# Substitutions in a minibinder against ribonuclease P protein component 4

The target was ribonuclease P protein component 4 from Methanococcales.

Target sequence: MKLKKKFLEKSKKVAEERINILMNLAEKESNSGKTERSKNYVLLGKKIAMRMRMPYPKEWKRRICKNCGSFLIYGKNARVRTKAKNYPHVVITCLECNSITRIPIKTAKK

Starting minibinder: SFEAMKEEYLSQDFSRIMKYGNEKQREAGMIAQELMMDVMDNPNYKDEAIRKLRELIRKYQNDPEIVSLLNQMIEAIEQ

This is the structural model for those sequences.
Amino acid sequence: MKLKKKFLEKSKKVAEERINILMNLAEKESNSGKTERSKNYVLLGKKIAMRMRMPYPKEWKRRICKNCGSFLIYGKNARVRTKAKNYPHVVITCLECNSITRIPIKTAKK
Amino acid sequence: SFEAMKEEYLSQDFSRIMKYGNEKQREAGMIAQELMMDVMDNPNYKDEAIRKLRELIRKYQNDPEIVSLLNQMIEAIEQ
């Protein structure tokens, strides 16, 4: 039986739960057009992850604009396109700040 | 003490407010969470954080749930 629960591990689990709550709120506010409130939730989630020295959850990482902090709603405030020039990749355009992110497709499938 | 601040940070009160609270309560919770983290990073900010938490208490004086949370944070910082 494992009795080993490091305080750090408990703190990271609490932080992960808080980040998920904040990201769900950020998504709701972004869908409602409340962009500034959505960005505030994203910002706090990032601060929590940074201070706890934990990686940002993968399911949320691509949903946040690196430049302006907007929570991206594909087809609403973000455009997603697949390109095959030179190498297959995904192009995400944030319509709030016009920044572009290119994500390589590591496998041969989209 | 630092231990008291750690215990308050680990509390589920923030999560409950963010999940079930109204928009004003969530705004207060966000500010309070950030202040707590700032003090844990740099104890030199204790006095400034307490001042800001007391300002929030005045702003949210008609919300006993938020006032209780903010007072608990102040107590943790002052220990």

All structures here were modelled, and every verdict on binding is a prediction drawn from them rather than a measurement.

## Aspartate in place of Lys19

Aspartate in place of the binder's Lys19 was predicted to impair binding severely relative to the starting design. The lysine, on helix 2, had rested against the target's Ile21, whereas the variant could not be placed reliably on the target. Lysine has a long hydrocarbon stem, and a short, charged aspartate was probably a poor cover for isoleucine.

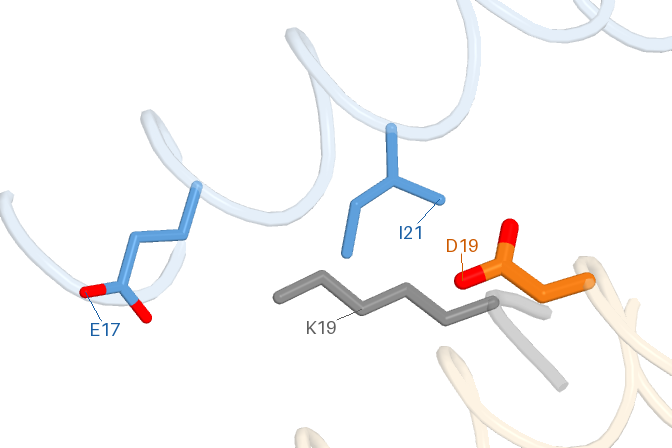
Aspartate in place of Lys19, with the old side chain gray, the new one orange and the target's Glu17 and Ile21 blue. Only one of the repeated predictions is pictured each time, with dashes for its possible hydrogen bonds; the text counts only contacts that most of the models share.

## Lysine in place of Glu34

Applied to the starting design, lysine in place of Glu34 was predicted to be highly detrimental to binding. On helix 3, Glu34 had lain along the target's Lys47 and formed a salt bridge with it. The variant had no dependable binding mode, plausibly because that attraction had become a repulsion.

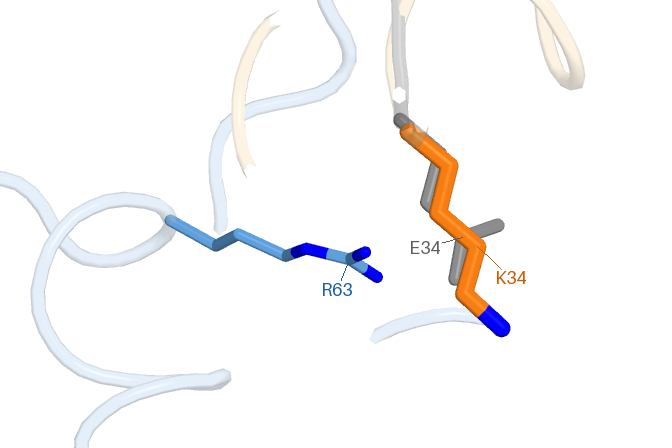
Lysine in place of Glu34, with the earlier binder superposed on the new pose and the target's Arg63 drawn.

## Phenylalanine in place of Met30

With phenylalanine in place of Met30, the binder was expected to hold the target more loosely. The methionine had reached from helix 3 to pack among the target's Asn40, Tyr41 and Leu44, and the variant's placement was uncertain. Both side chains are hydrophobic, so the likely difficulty was shape, since a rigid ring cannot bend into a space as methionine can.

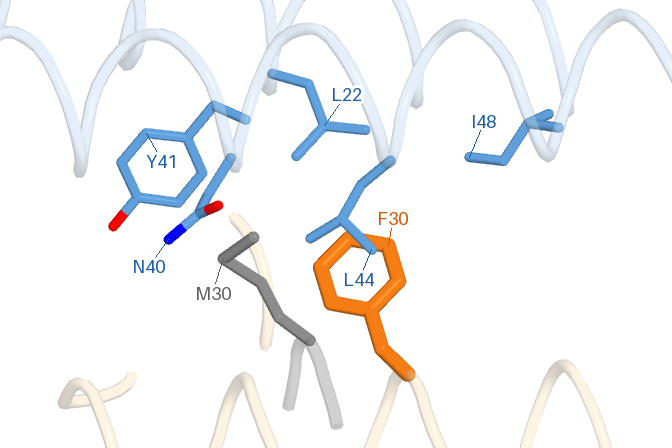
Phenylalanine in place of Met30, with the target's Leu22, Asn40, Tyr41, Leu44 and Ile48.

## Tyrosine in place of Arg26

The prediction for tyrosine in place of Arg26 was weaker binding. This helix 3 arginine had leaned on the target's Leu25 and hydrogen-bonded to its Tyr41, but no trustworthy complex emerged with tyrosine. Although tyrosine can also pack and donate a hydrogen bond, it may have lacked the reach, flexibility or charge needed here.

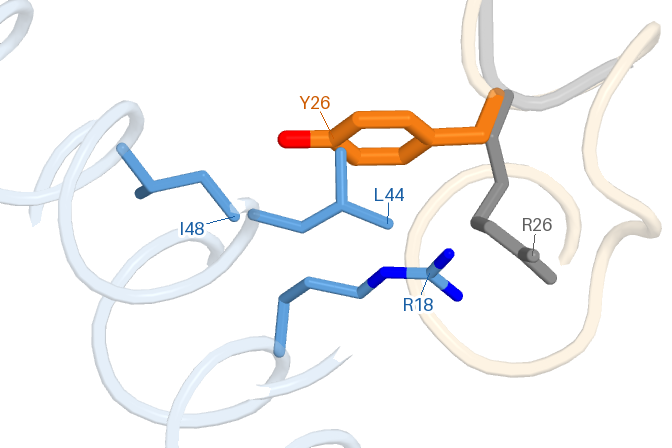
Tyrosine in place of Arg26, with the earlier binder overlaid on the new pose and the target's Arg18, Leu44 and Ile48 drawn.

## Glutamine in place of Met30

For glutamine in place of Met30, the computed verdict was much worse binding. Methionine's packing against the target's Asn40, Tyr41 and Leu44 gave way to an ill-defined pose. Glutamine is similar in length, but its amide is costly to bury. Together with the phenylalanine variant, this suggested a site that needed a side chain both nonpolar and pliable.

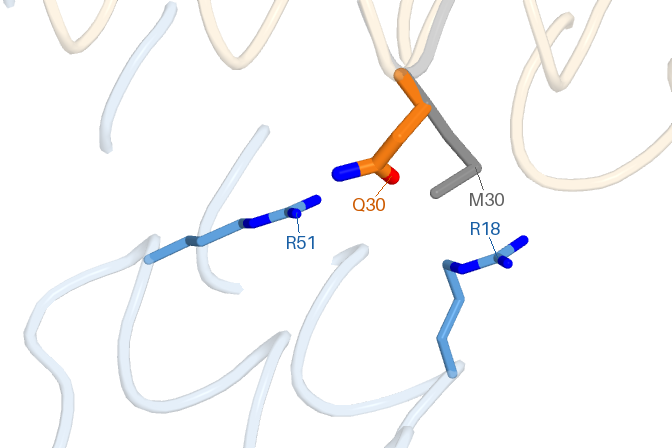
Glutamine in place of Met30, with the earlier binder superposed on the new pose and the target's Arg18 and Arg51 drawn.

## Isoleucine in place of Tyr9

Judged against the starting design, still the best design so far, isoleucine in place of Tyr9 greatly diminished predicted binding. Tyr9, on helix 1, had hydrogen-bonded through its backbone to the target's Arg18, and the variant found no convincing position. A backbone bond does not itself require tyrosine, so the ring may have helped hold this part of the binder in shape.

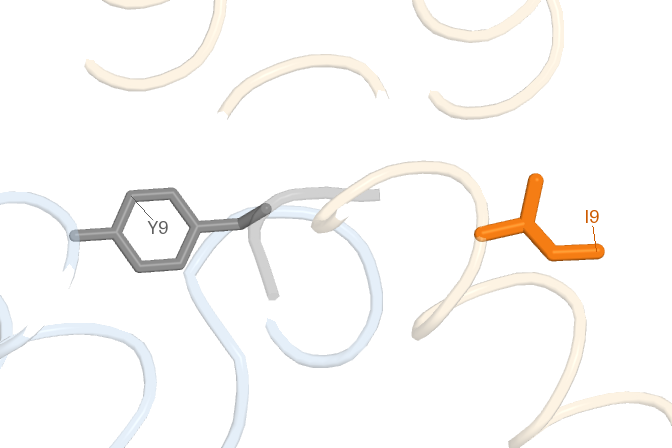
Isoleucine in place of Tyr9, with the earlier binder overlaid on the new pose.

## Glutamate in place of Tyr20

Glutamate in place of Tyr20 was predicted to improve binding. Neither residue at this helix 2 position kept in touch with the target, but the binder's Ser15 gained a hydrogen bond to the target's Glu17. The benefit was presumably indirect, through a small adjustment of the helix or a better charge match to a target rich in lysine and arginine. The variant became the best design so far, and Glu20 was carried forward.

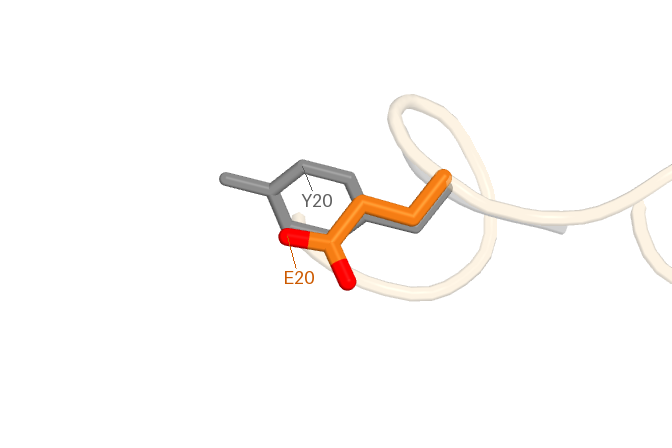
Glutamate in place of Tyr20, with no target residue near enough to draw.

## Glutamate in place of Phe2

Applied to the Glu20 design, glutamate in place of Phe2 was predicted to be detrimental to binding. Position 2, at the start of helix 1, had no lasting target contact before or after, yet the binder's Phe14 lost its packing against the target's Leu44. Phe2 may have supported the binder's own fold, and extra negative charge evidently did not help everywhere.

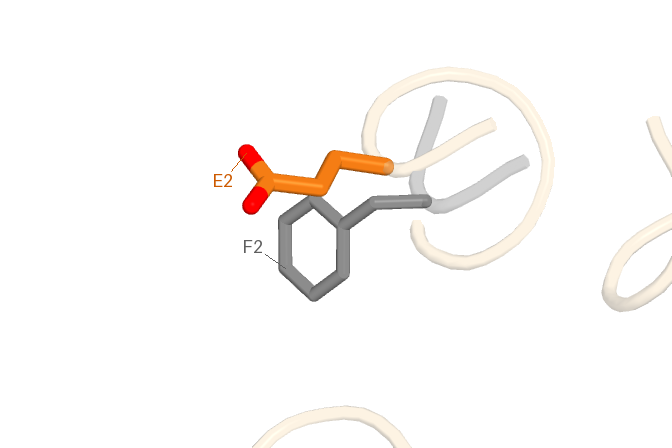
Glutamate in place of Phe2, with no target residue near enough to draw.

## Glycine in place of Leu10

Once glycine stood in place of Leu10, the binder was expected to bind less tightly. The leucine, on helix 1, had covered the target's Ser11 and Val14, while glycine only grazed the target's Arg18. The binder also lost Tyr9's backbone bond to that arginine and Phe14's packing against the target's Leu44. Glycine removes hydrophobic surface and loosens helices, and either effect could have contributed.

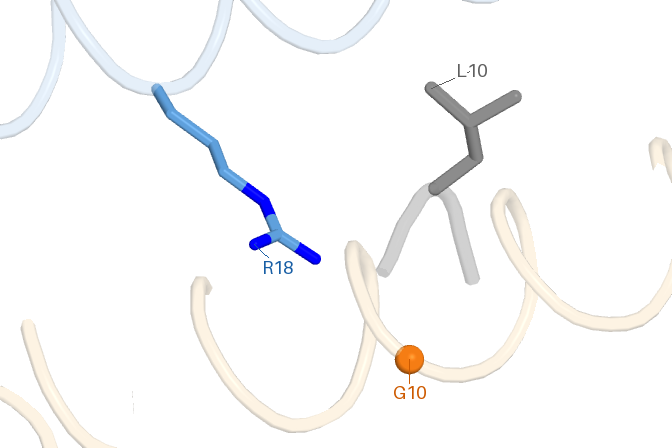
Glycine in place of Leu10, with the earlier binder superposed on the new pose and the target's Arg18 drawn.

## Aspartate in place of Ser15

In the prediction, aspartate in place of Ser15 left binding about the same. On helix 2, the serine's hydrogen bond to the target's Glu17 was exchanged for a salt bridge to its Arg18 and packing against its Ile21, while the binder's Lys19 now paired with Glu17. Exposed salt bridges often barely repay the cost of shedding water, which may be why the trade came out even. Ser15 was retained.

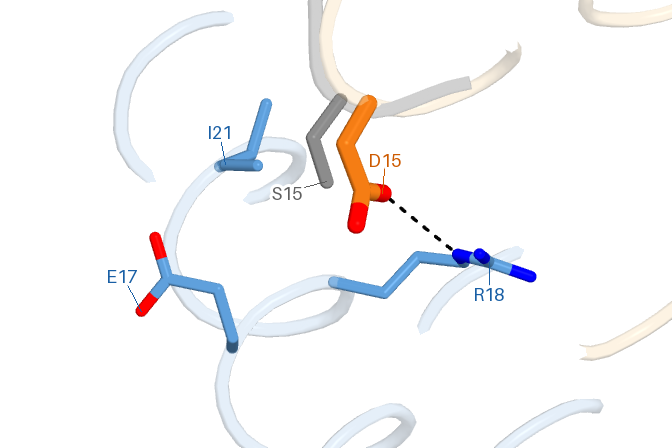
Aspartate in place of Ser15, with the target's Glu17, Arg18 and Ile21.

## Tyrosine in place of Met37

The computed verdict on tyrosine in place of Met37 was far worse binding. From helix 3, the methionine had nestled against the target's Lys47, Ile48 and Arg51, and with tyrosine the binder's position became unreliable. An isoleucine flanked by the stems of basic residues offers a nonpolar surface, which probably suited a slender chain better than a bulky ring with a polar tip.

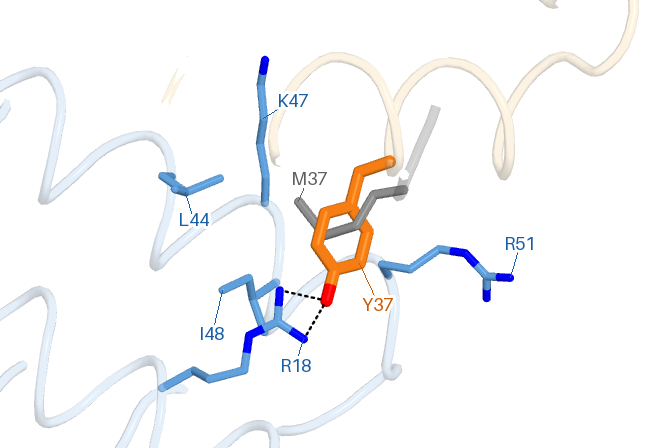
Tyrosine in place of Met37, with the target's Arg18, Leu44, Lys47, Ile48 and Arg51.

## Alanine in place of Gln12

Compared with the best design so far, alanine in place of Gln12 sharply diminished modelled binding. The glutamine, at the start of helix 2, had only brushed the target's Arg18, and alanine made no persistent contact. Nearby, however, the binder's Tyr9 lost its backbone bond to Arg18, and its Leu10 came off the target's Ser11 and Val14. Gln12 may have organized the turn between the first two helices.

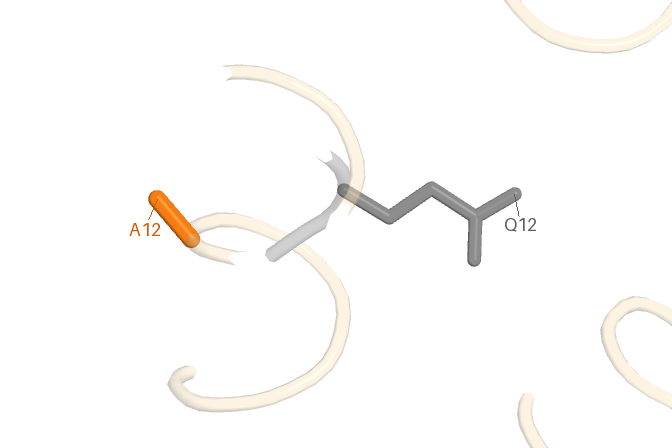
Alanine in place of Gln12, with the earlier binder overlaid on the new pose.

## Methionine in place of Tyr9

Methionine in place of Tyr9 was predicted to impair binding greatly. Where the tyrosine's backbone had bonded to the target's Arg18, there was now no well-defined complex. Methionine is unbranched and comfortable in helices, so isoleucine's branching could not account for both results. Loss of the tyrosine side chain itself was the likelier common cause.

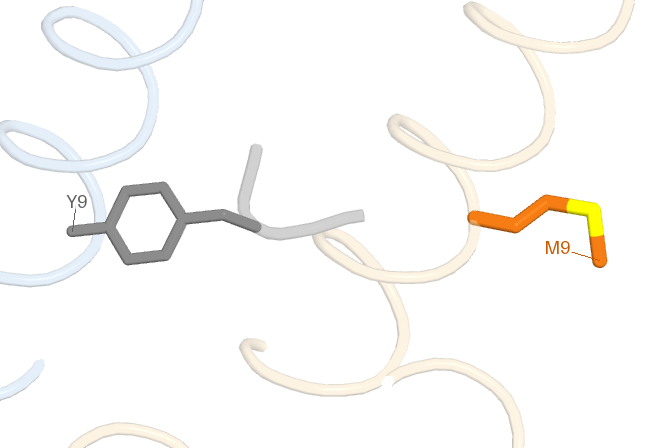
Methionine in place of Tyr9, with the earlier binder superposed on the new pose.

## Lysine in place of Ile31

In this binder, lysine in place of Ile31 was predicted to be very damaging to binding. Neither side chain on helix 3 engaged the target consistently, and the binder's Ser15 lost its hydrogen bond to the target's Glu17. That hardly explains so large an effect. Disturbed packing within the binder, or added positive charge near a basic target, may have contributed.

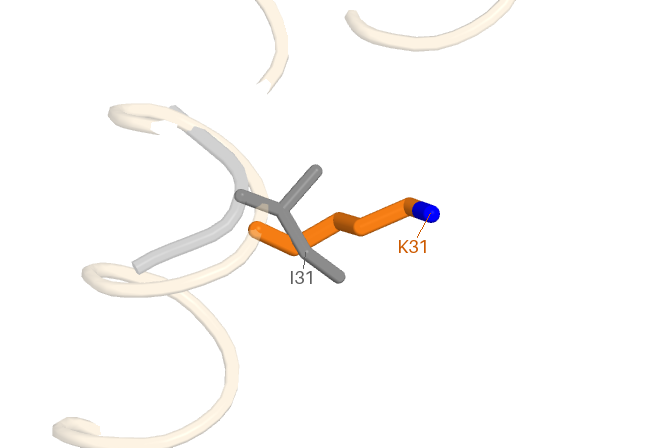
Lysine in place of Ile31, with no target residue near enough to draw.

## Aspartate in place of Glu27

With aspartate in place of Glu27, the binder was expected to hold the target more tightly. The glutamate, on helix 3, had no regular partner on the target, whereas aspartate formed a salt bridge with its Arg37. As the charge was unchanged, the shorter chain probably held the carboxylate in a better position. The binder's Arg26 also came close to Arg37, a meeting of like charges that was apparently tolerated. Asp27 joined Glu20 in the best design so far.

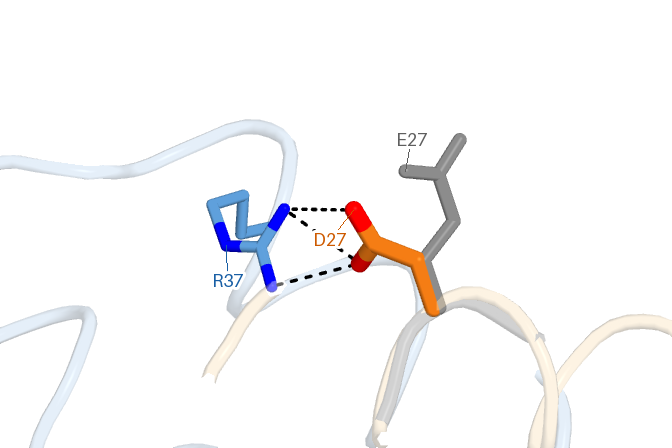
Aspartate in place of Glu27, with the target's Arg37.

## Methionine in place of Lys6

On the prediction, methionine in place of Lys6 made binding stronger. Both side chains packed from helix 1 against the target's Phe7, although the binder's Leu10 lost its contact with that ring. Methionine's uncharged, polarizable thioether suits an aromatic face, so the gain plausibly came from better chemistry at an existing contact. The substitution was kept.

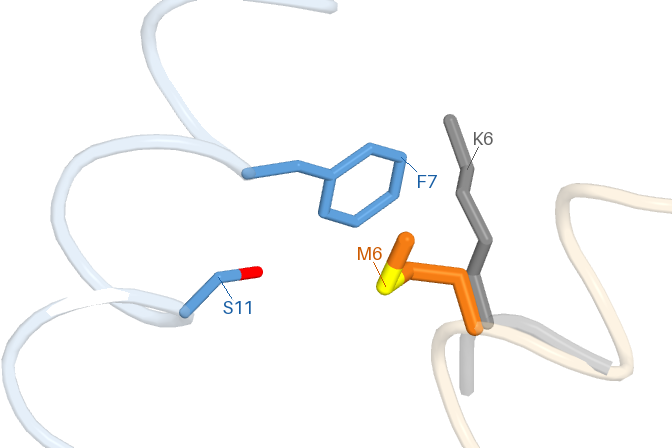
Methionine in place of Lys6, with the target's Phe7 and Ser11.

## Met6, Glu20 and Asp27 together

The best design overall carried Met6, Glu20 and Asp27. It was predicted to bind far better than the starting design, and its interface was modelled with confidence.

Final sequence: SFEAMMEEYLSQDFSRIMKEGNEKQRDAGMIAQELMMDVMDNPNYKDEAIRKLRELIRKYQNDPEIVSLLNQMIEAIEQ

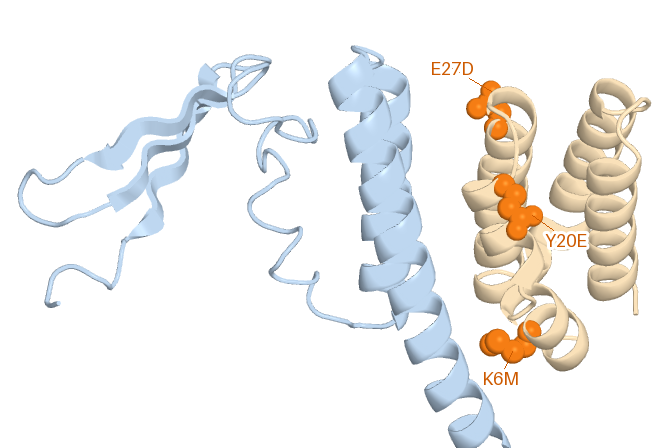
The whole final complex, with the target pale blue, the binder pale orange and the side chains of Met6, Glu20 and Asp27 as orange spheres.

## What this target wants from a binder

The predictions favored nonpolar side chains laid along the target's helices. On binder helix 1, Met6 met the target's Phe7, and Leu10 covered its Lys10, Ser11 and Val14. On helix 2, Phe14 lay against the target's Arg18 and Leu44, Met18 against its Leu25 and Tyr41, and the long Lys19 against its Ile21, though Phe14 and Met18 were never varied. On helix 3, flexible methionines were preferred at position 30, facing the target's Leu22, Asn40, Tyr41 and Leu44, and at position 37, facing its Lys47, Ile48 and Arg51.

Around this packing, the models favored acidic residues opposite the target's basic ones. The binder's Glu23 and Asp27 paired with the target's Arg37, Glu34 and Asp38 with its Lys47, and Asp41 with its Arg51. The binder's Arg26 ran the other way, pairing with the target's Glu29 and hydrogen-bonding to its Tyr41. The target's Arg18 was held by the binder's Gln33 and the backbone of Tyr9 and Ser11, an arrangement that seemed to depend on keeping Tyr9 and Gln12.

The predictions argued against aromatic rings at binder positions 26, 30 and 37, a polar amide at 30, charge reversal at 19 or 34, and glycine at 10. They also called for care away from the interface, where glutamate at 20 helped but glutamate at 2 and lysine at 31 lowered predicted binding.